# An antibody against a tryptophan loop in a DUF427 protein

A tryptophan sits in a loop of the target, a DUF427 domain-containing protein, just after a cysteine and a proline. Around it lie strands bearing valine, threonine and aromatic side chains, and loops carrying charged ones. Here we follow variants of an antibody Fv modelled against this site. The structures and the effects on binding are predictions rather than measurements, and they may be mistaken.

Target sequence: MPSARASSNGTVIAESHDTIIVEGNHYFPPESVNKDVIRPSAKDTHTVCPWKGTASYDDIVMPGSVISDAAWYYPEPKAKATNIKNHLAFYKNKVQVQDL

Starting antibody: VH: QVQLQQSGPRLVRPSQTLSLTCAISGDSISSNSIPWSWIRQSPSRGLEWLGRTYYHEEFDNDYAVSVKSRITVNPDTSRNQFTLQLNSVTPEDTALYYCARFYFMPPFLPEDRGYWGQGTLVTVSS VL: QSALTQPASVSGSPGQSITISCTGTSSDGVKLIQVSWYQQHPDKAPKVLLYEVSKRASGVSSRFSGSKSGNTASLTISGLQAEDQADYHCSSLGSWDLMVFGGGTKLTVL

Antibody residues are marked heavy or light and numbered sequentially along each chain. At the start, CDR-H1 and CDR-H2 gather around target P50 and W51, CDR-H3 reaches target Y57, W72 and Y91, and the light chain follows the target strand from H46 to V48. Each variant is built on the best design so far, the incumbent, and compared with it.

## CDR-L3 and the valine strand

Light L93F, in CDR-L3, is predicted to boost binding greatly. The leucine rests against target V48, as does the phenylalanine, while light D97 gains a contact with target K78. The broader ring may cover the valine's hydrophobic surface more fully. This variant becomes the incumbent.

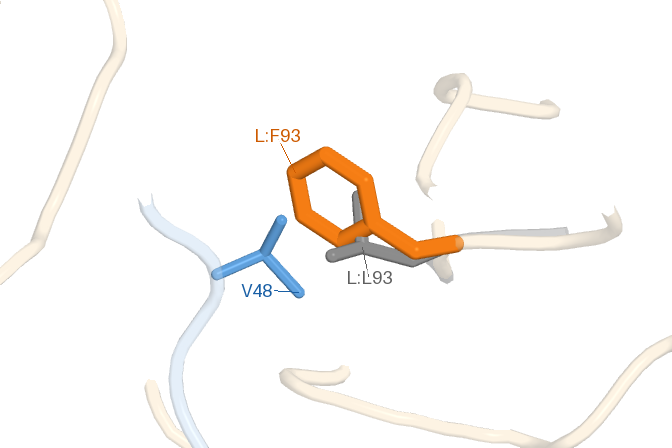
Light L93F beside target V48, with the old side chain in gray, the new one in orange and the target in blue. Dashes in these pictures mark polar contacts in a single prediction; the text counts only contacts that most of the models share.

## The heavy chain around the tryptophan loop

Heavy N32S, in CDR-H1, leaves predicted binding about the same. Serine, like asparagine, hydrogen-bonds to target E23, so either small polar side chain seems to serve. A salt bridge from light K68 to target D44 disappears at no evident cost. The incumbent stays.

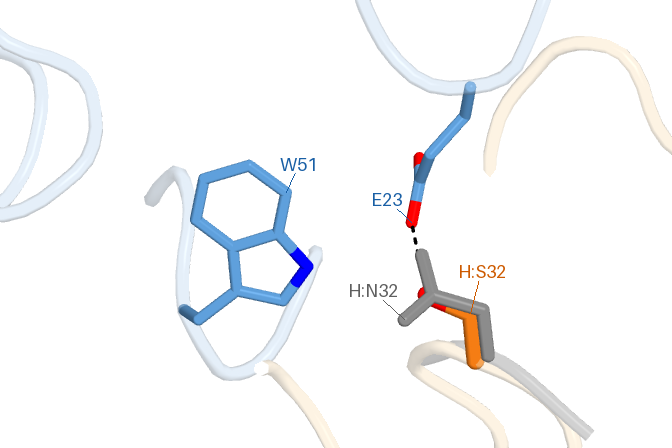
Heavy N32S with target E23 and W51.

With heavy H56Y, in CDR-H2, the antibody is predicted to bind much more weakly. The histidine lies against target W51, but the tyrosine variant yields no reliable model of the complex. A longer ring might not fit, though there are no contacts to confirm that. Histidine is kept.

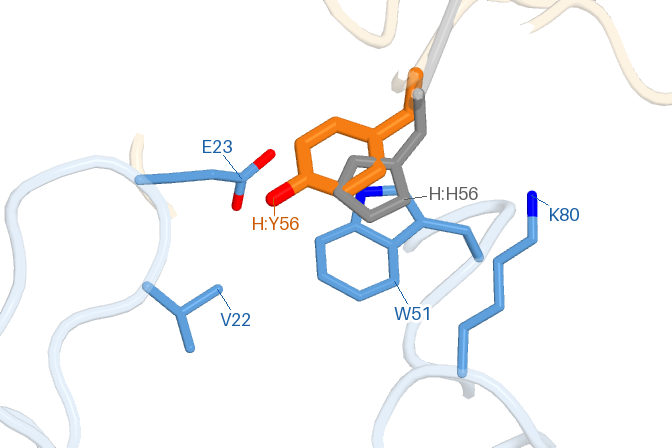
Heavy H56Y with target V22, E23, W51 and K80.

Heavy P35E, in CDR-H1, is predicted to boost binding and is carried forward. The proline touches target P50 in the starting design, but in this comparison neither it nor the glutamate holds a steady contact. Elsewhere, heavy F104 settles against target C49 and P50, heavy M105 leaves C49, and the hydrogen bonds from heavy N32 to target E23 and heavy S33 to target W51 lapse. The benefit may come indirectly, through how the loops sit.

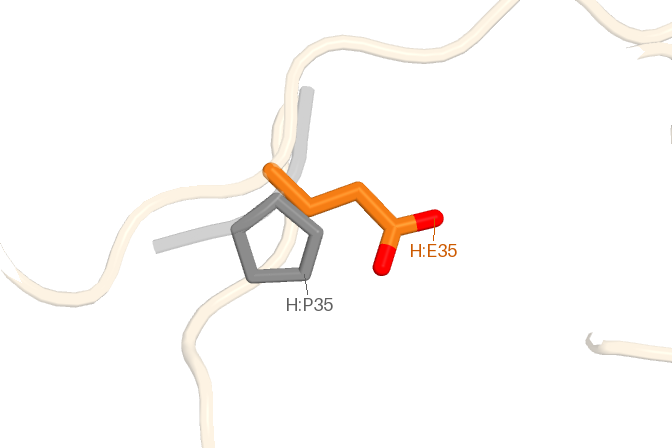
Heavy P35E, with no target residue near enough to be drawn.

Predicted binding hardly moves with heavy F104W, in CDR-H3. Either ring lies across target C49, P50 and W51, so extra aromatic surface seems to add little. Heavy E58 gains a salt bridge to target K80 and heavy P106 a contact with target Y91, but the incumbent stands.

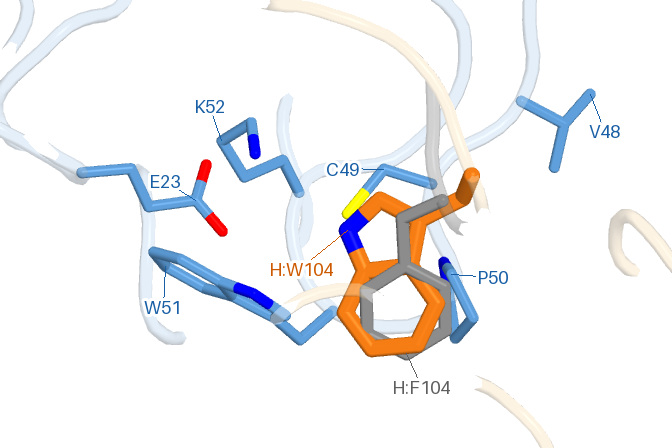
Heavy F104W beside target C49, P50, W51 and their neighbours.

Heavy E58Q, in CDR-H2, is also predicted to leave binding essentially unchanged, and is not kept. Both side chains only graze target K80, and heavy D60 picks up a salt bridge to that lysine. With other acids nearby, this particular charge appears dispensable.

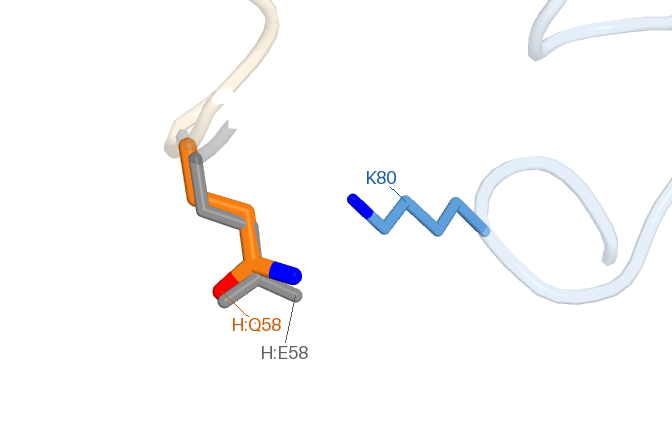
Heavy E58Q near target K80.

The CDR-H3 variant heavy F104N + F108A is predicted to bind more tightly and becomes the incumbent. Heavy position 104 gives up its contacts with target C49, P50 and W51 and merely brushes T47 and V48, while heavy position 108 stays at the fringe of target Y91.

The hydrogen bonds from heavy N32 to target E23 and heavy S33 to target W51 return, and heavy R52 no longer sits near the like charge of target K78. Against that, heavy L109 loses target Y91 and light D97 loses target T54. Less bulk may let the loops seat better, but neither replacement can be credited alone.

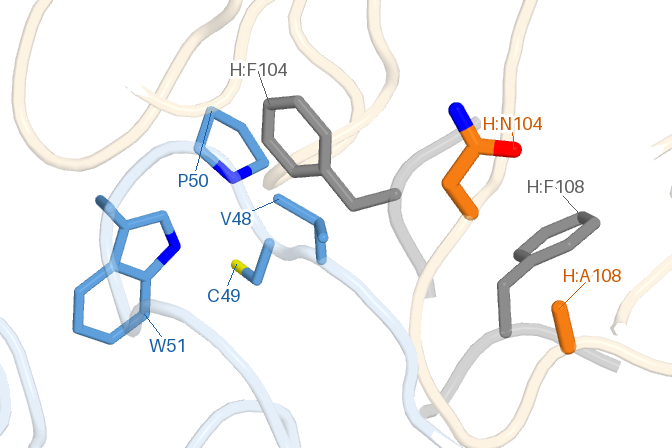
Heavy F104N + F108A with target V48, C49, P50 and W51.

## The charged rim and CDR-H1

Heavy A108G + light S54R is predicted to diminish binding and is set aside. Glycine, like alanine, scarcely reaches target Y91. In CDR-L2, the serine only skims target K43, whereas the arginine presses against it, bringing positive charges together. Repulsion is a plausible cause, but so is a more flexible CDR-H3, and the pair cannot separate them.

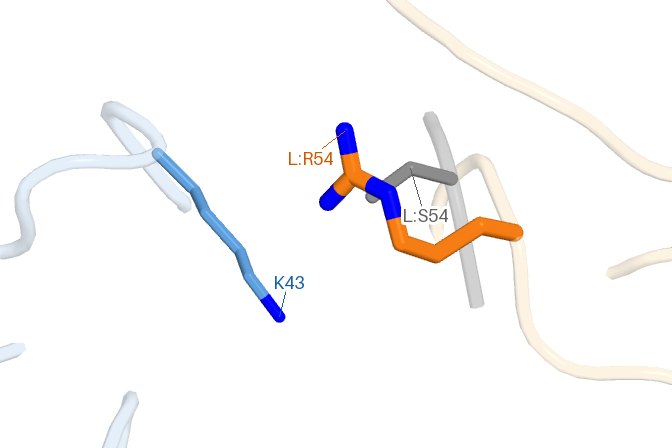
Light S54R next to target K43.

Heavy S33I + light Q34H is predicted to bind far more weakly than the incumbent. In CDR-H1, the serine hydrogen-bonds to target E23 and W51, while isoleucine, lacking a hydroxyl, only leans on E23. In CDR-L1, histidine keeps the glutamine's contact with target T47 but not its hydrogen bond to the target V48 backbone. Heavy Y54 also loses target W51. Either replacement could contribute, and neither is kept.

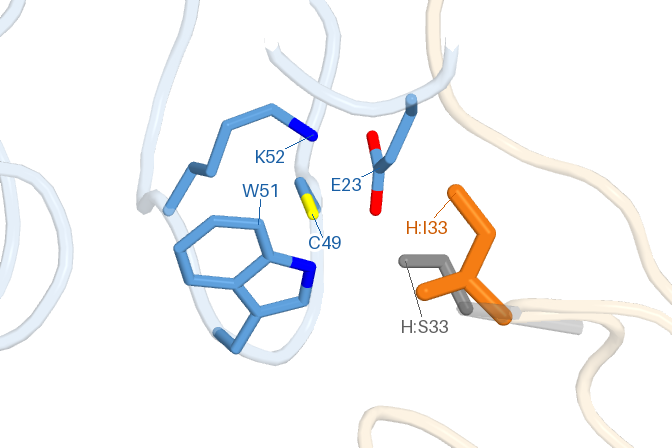
Heavy S33I with target E23, C49, W51 and K52.

Light D97Y, in CDR-L3, makes no appreciable difference to predicted binding. The aspartate touches target V48 and forms a salt bridge with target K78, whereas tyrosine lies against target V48, G53 and K78. Wider packing may offset the lost charge pair. The incumbent keeps its aspartate.

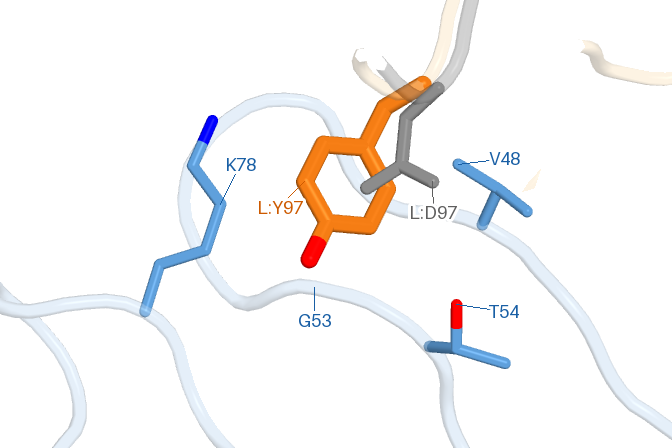
Light D97Y among target V48, G53, T54 and K78.

Heavy S33K is predicted to diminish binding, so serine stays. Lysine might seem a natural partner for target E23, yet it rests against that residue without a salt bridge, and the serine's hydrogen bonds to target E23 and W51 are gone. The bridge from heavy E57 to target K80 goes too. A short, well-placed hydroxyl appears to suit this spot better than an opposite charge on a long chain.

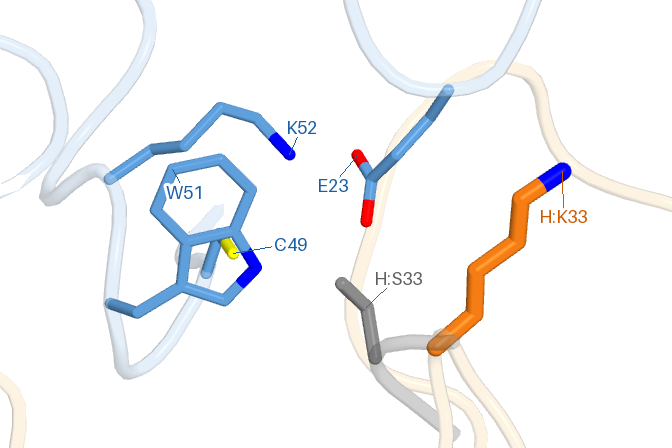
Heavy S33K with target E23, C49, W51 and K52.

With heavy E35V, the design is predicted to bind more weakly, and glutamate is retained. In the current incumbent the glutamate touches target P50, but so does valine, so that contact does not explain the result. The effect may be indirect: heavy N32 loses target E23, heavy S33 loses its bond to target W51, and heavy R52 again nears target K78.

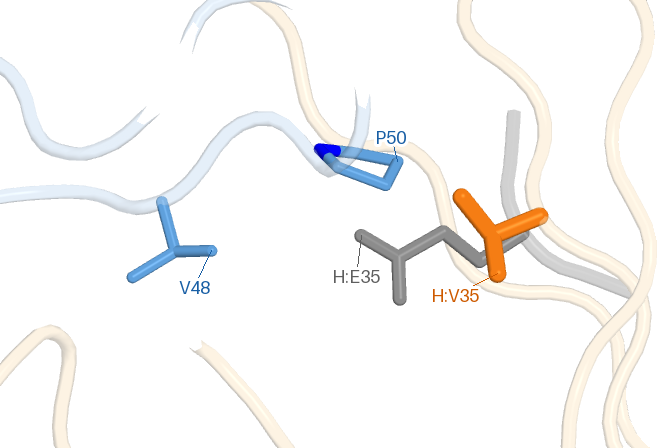
Heavy E35V near target V48 and P50.

Heavy S33F + H56M is predicted to diminish binding sharply and is dropped. Phenylalanine trades the serine's hydrogen bonds for simple contact with target E23, while methionine lies against target W51 as histidine does. The lost hydroxyl fits the pattern of the other replacements at heavy 33, though removing the histidine ring may matter as well.

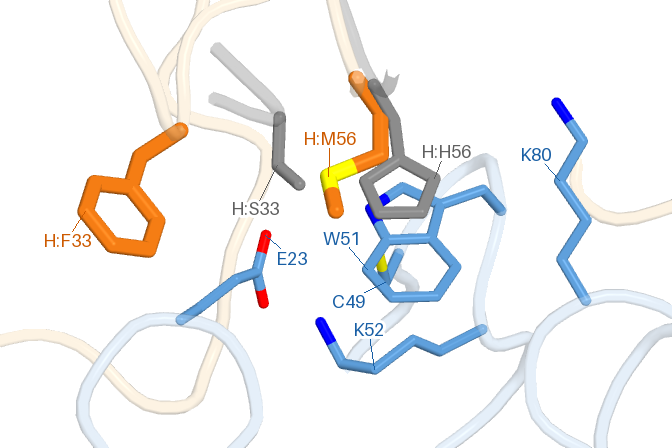
Heavy S33F + H56M with target E23, W51, K80 and nearby residues.

## The aromatic patch and CDR-L1

Heavy P107N + light Q34E is predicted to bind much more weakly, leaving the incumbent in place. The CDR-H3 proline nestles against target N25, W72 and Y91. Asparagine keeps the aromatic contacts and hydrogen-bonds to N25, and the light-chain glutamate preserves the glutamine's contacts with target T47 and V48. These local contacts do not explain the drop. Losing proline's rigidity or placing a charge against the strand might, and CDR-H1 also sheds hydrogen bonds.

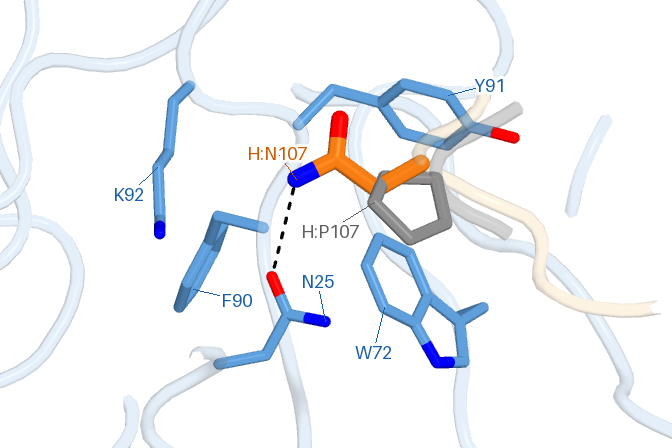
Heavy P107N with target N25, W72, Y91 and their neighbours.

Heavy P106I + light I33M is predicted to diminish binding and is not adopted. The proline fits against target Y57, W72 and Y91. Isoleucine loses Y57, although its backbone gains a hydrogen bond to target N25. In CDR-L1, methionine meets target H46 just as isoleucine does. The compact proline may suit the aromatic patch better, but its effect is not isolated.

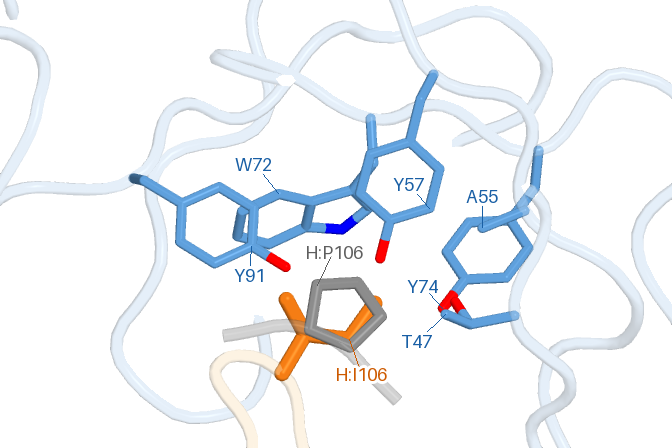
Heavy P106I among target residues including Y57, W72 and Y91.

For light I33H, predicted binding holds about level. Histidine takes over the contact with target H46, suggesting that this position need not be strictly hydrophobic. The salt bridge from heavy E57 to target K80 is lost without an evident penalty. The incumbent remains.

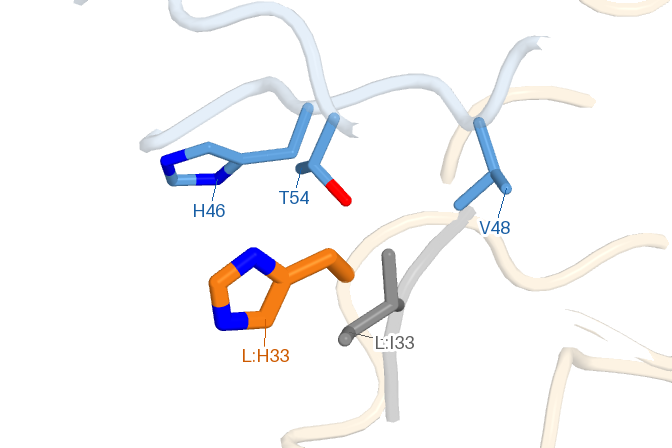
Light I33H with target H46, V48 and T54.

Light Q34A is predicted to bind about as tightly as the incumbent, which stays. Alanine gives up the packing against target T47 and the hydrogen bond to the target V48 backbone, only just reaching H46 and T47. Heavy E57 again loses its salt bridge. The glutamine's hydrogen bond thus looks dispensable, although histidine or glutamate here could carry costs that a small alanine avoids.

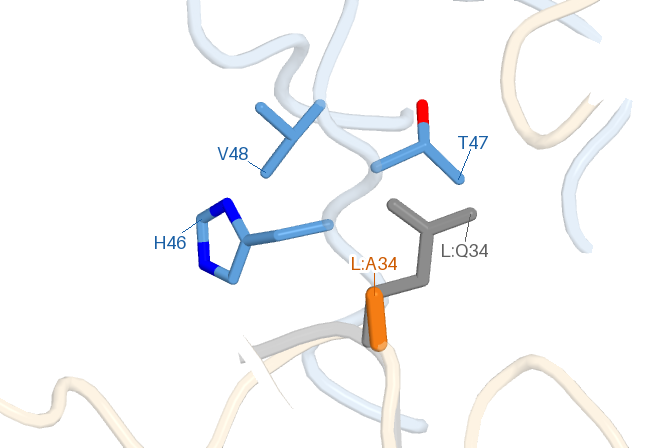
Light Q34A beside target H46, T47 and V48.

Heavy Y54W + P107S is predicted to diminish binding greatly and is not kept. In CDR-H2, tryptophan covers target P50 and W51 as tyrosine does. In CDR-H3, serine loses the proline's contacts with target N25 and W72 and hardly reaches Y91. That retreat is a plausible cause, but the larger ring could also disturb CDR-H1, which again loses hydrogen bonds.

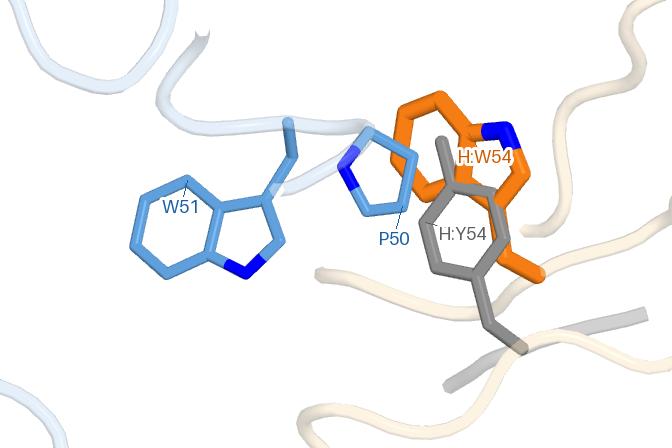
Heavy Y54W against target P50 and W51.

## The whole interface

The best design overall carries light L93F with heavy P35E + F104N + F108A. It is predicted to bind far more tightly than the start, and its interface is modelled with confidence.

Final antibody: VH: QVQLQQSGPRLVRPSQTLSLTCAISGDSISSNSIEWSWIRQSPSRGLEWLGRTYYHEEFDNDYAVSVKSRITVNPDTSRNQFTLQLNSVTPEDTALYYCARFYNMPPALPEDRGYWGQGTLVTVSS VL: QSALTQPASVSGSPGQSITISCTGTSSDGVKLIQVSWYQQHPDKAPKVLLYEVSKRASGVSSRFSGSKSGNTASLTISGLQAEDQADYHCSSFGSWDLMVFGGGTKLTVL

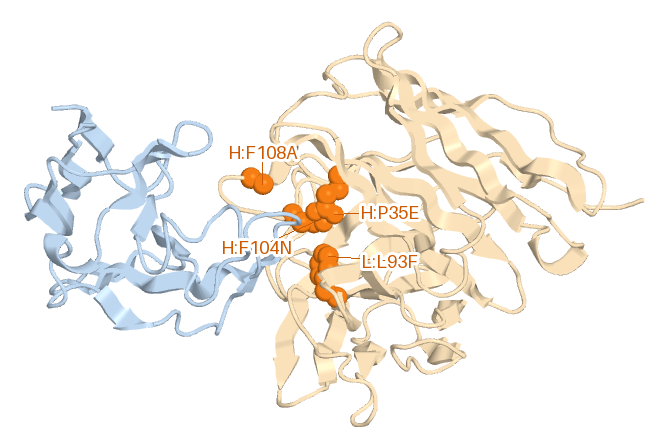
The final complex, with the target in pale blue, the antibody in pale orange and the side chains that differ from the start as orange spheres.

## What this target wants from a binder

The predictions favor phenylalanine over leucine at light 93, against target V48. Around target P50 and W51, they favor a small hydrogen-bonding serine at heavy 33, which also reaches target E23, histidine over tyrosine at heavy 56, and glutamate over proline or valine at heavy 35. Heavy Y54 supplies an aromatic face against the same loop.

In CDR-H3, the favored arrangement has the smaller asparagine and alanine at heavy 104 and 108, with prolines at heavy 106 and 107 against the patch formed by target Y57, W72 and Y91. These preferences rest on paired replacements, so each residue's share is uncertain.

There is more freedom at heavy 32 and 58 and light 33, 34 and 97, where at least one alternative leaves predicted binding about level. A modelled hydrogen bond or salt bridge is therefore not always needed. The predictions argue against bulky side chains at heavy 33 and, more tentatively, against replacing the CDR-H3 prolines or setting a positive charge beside target K43.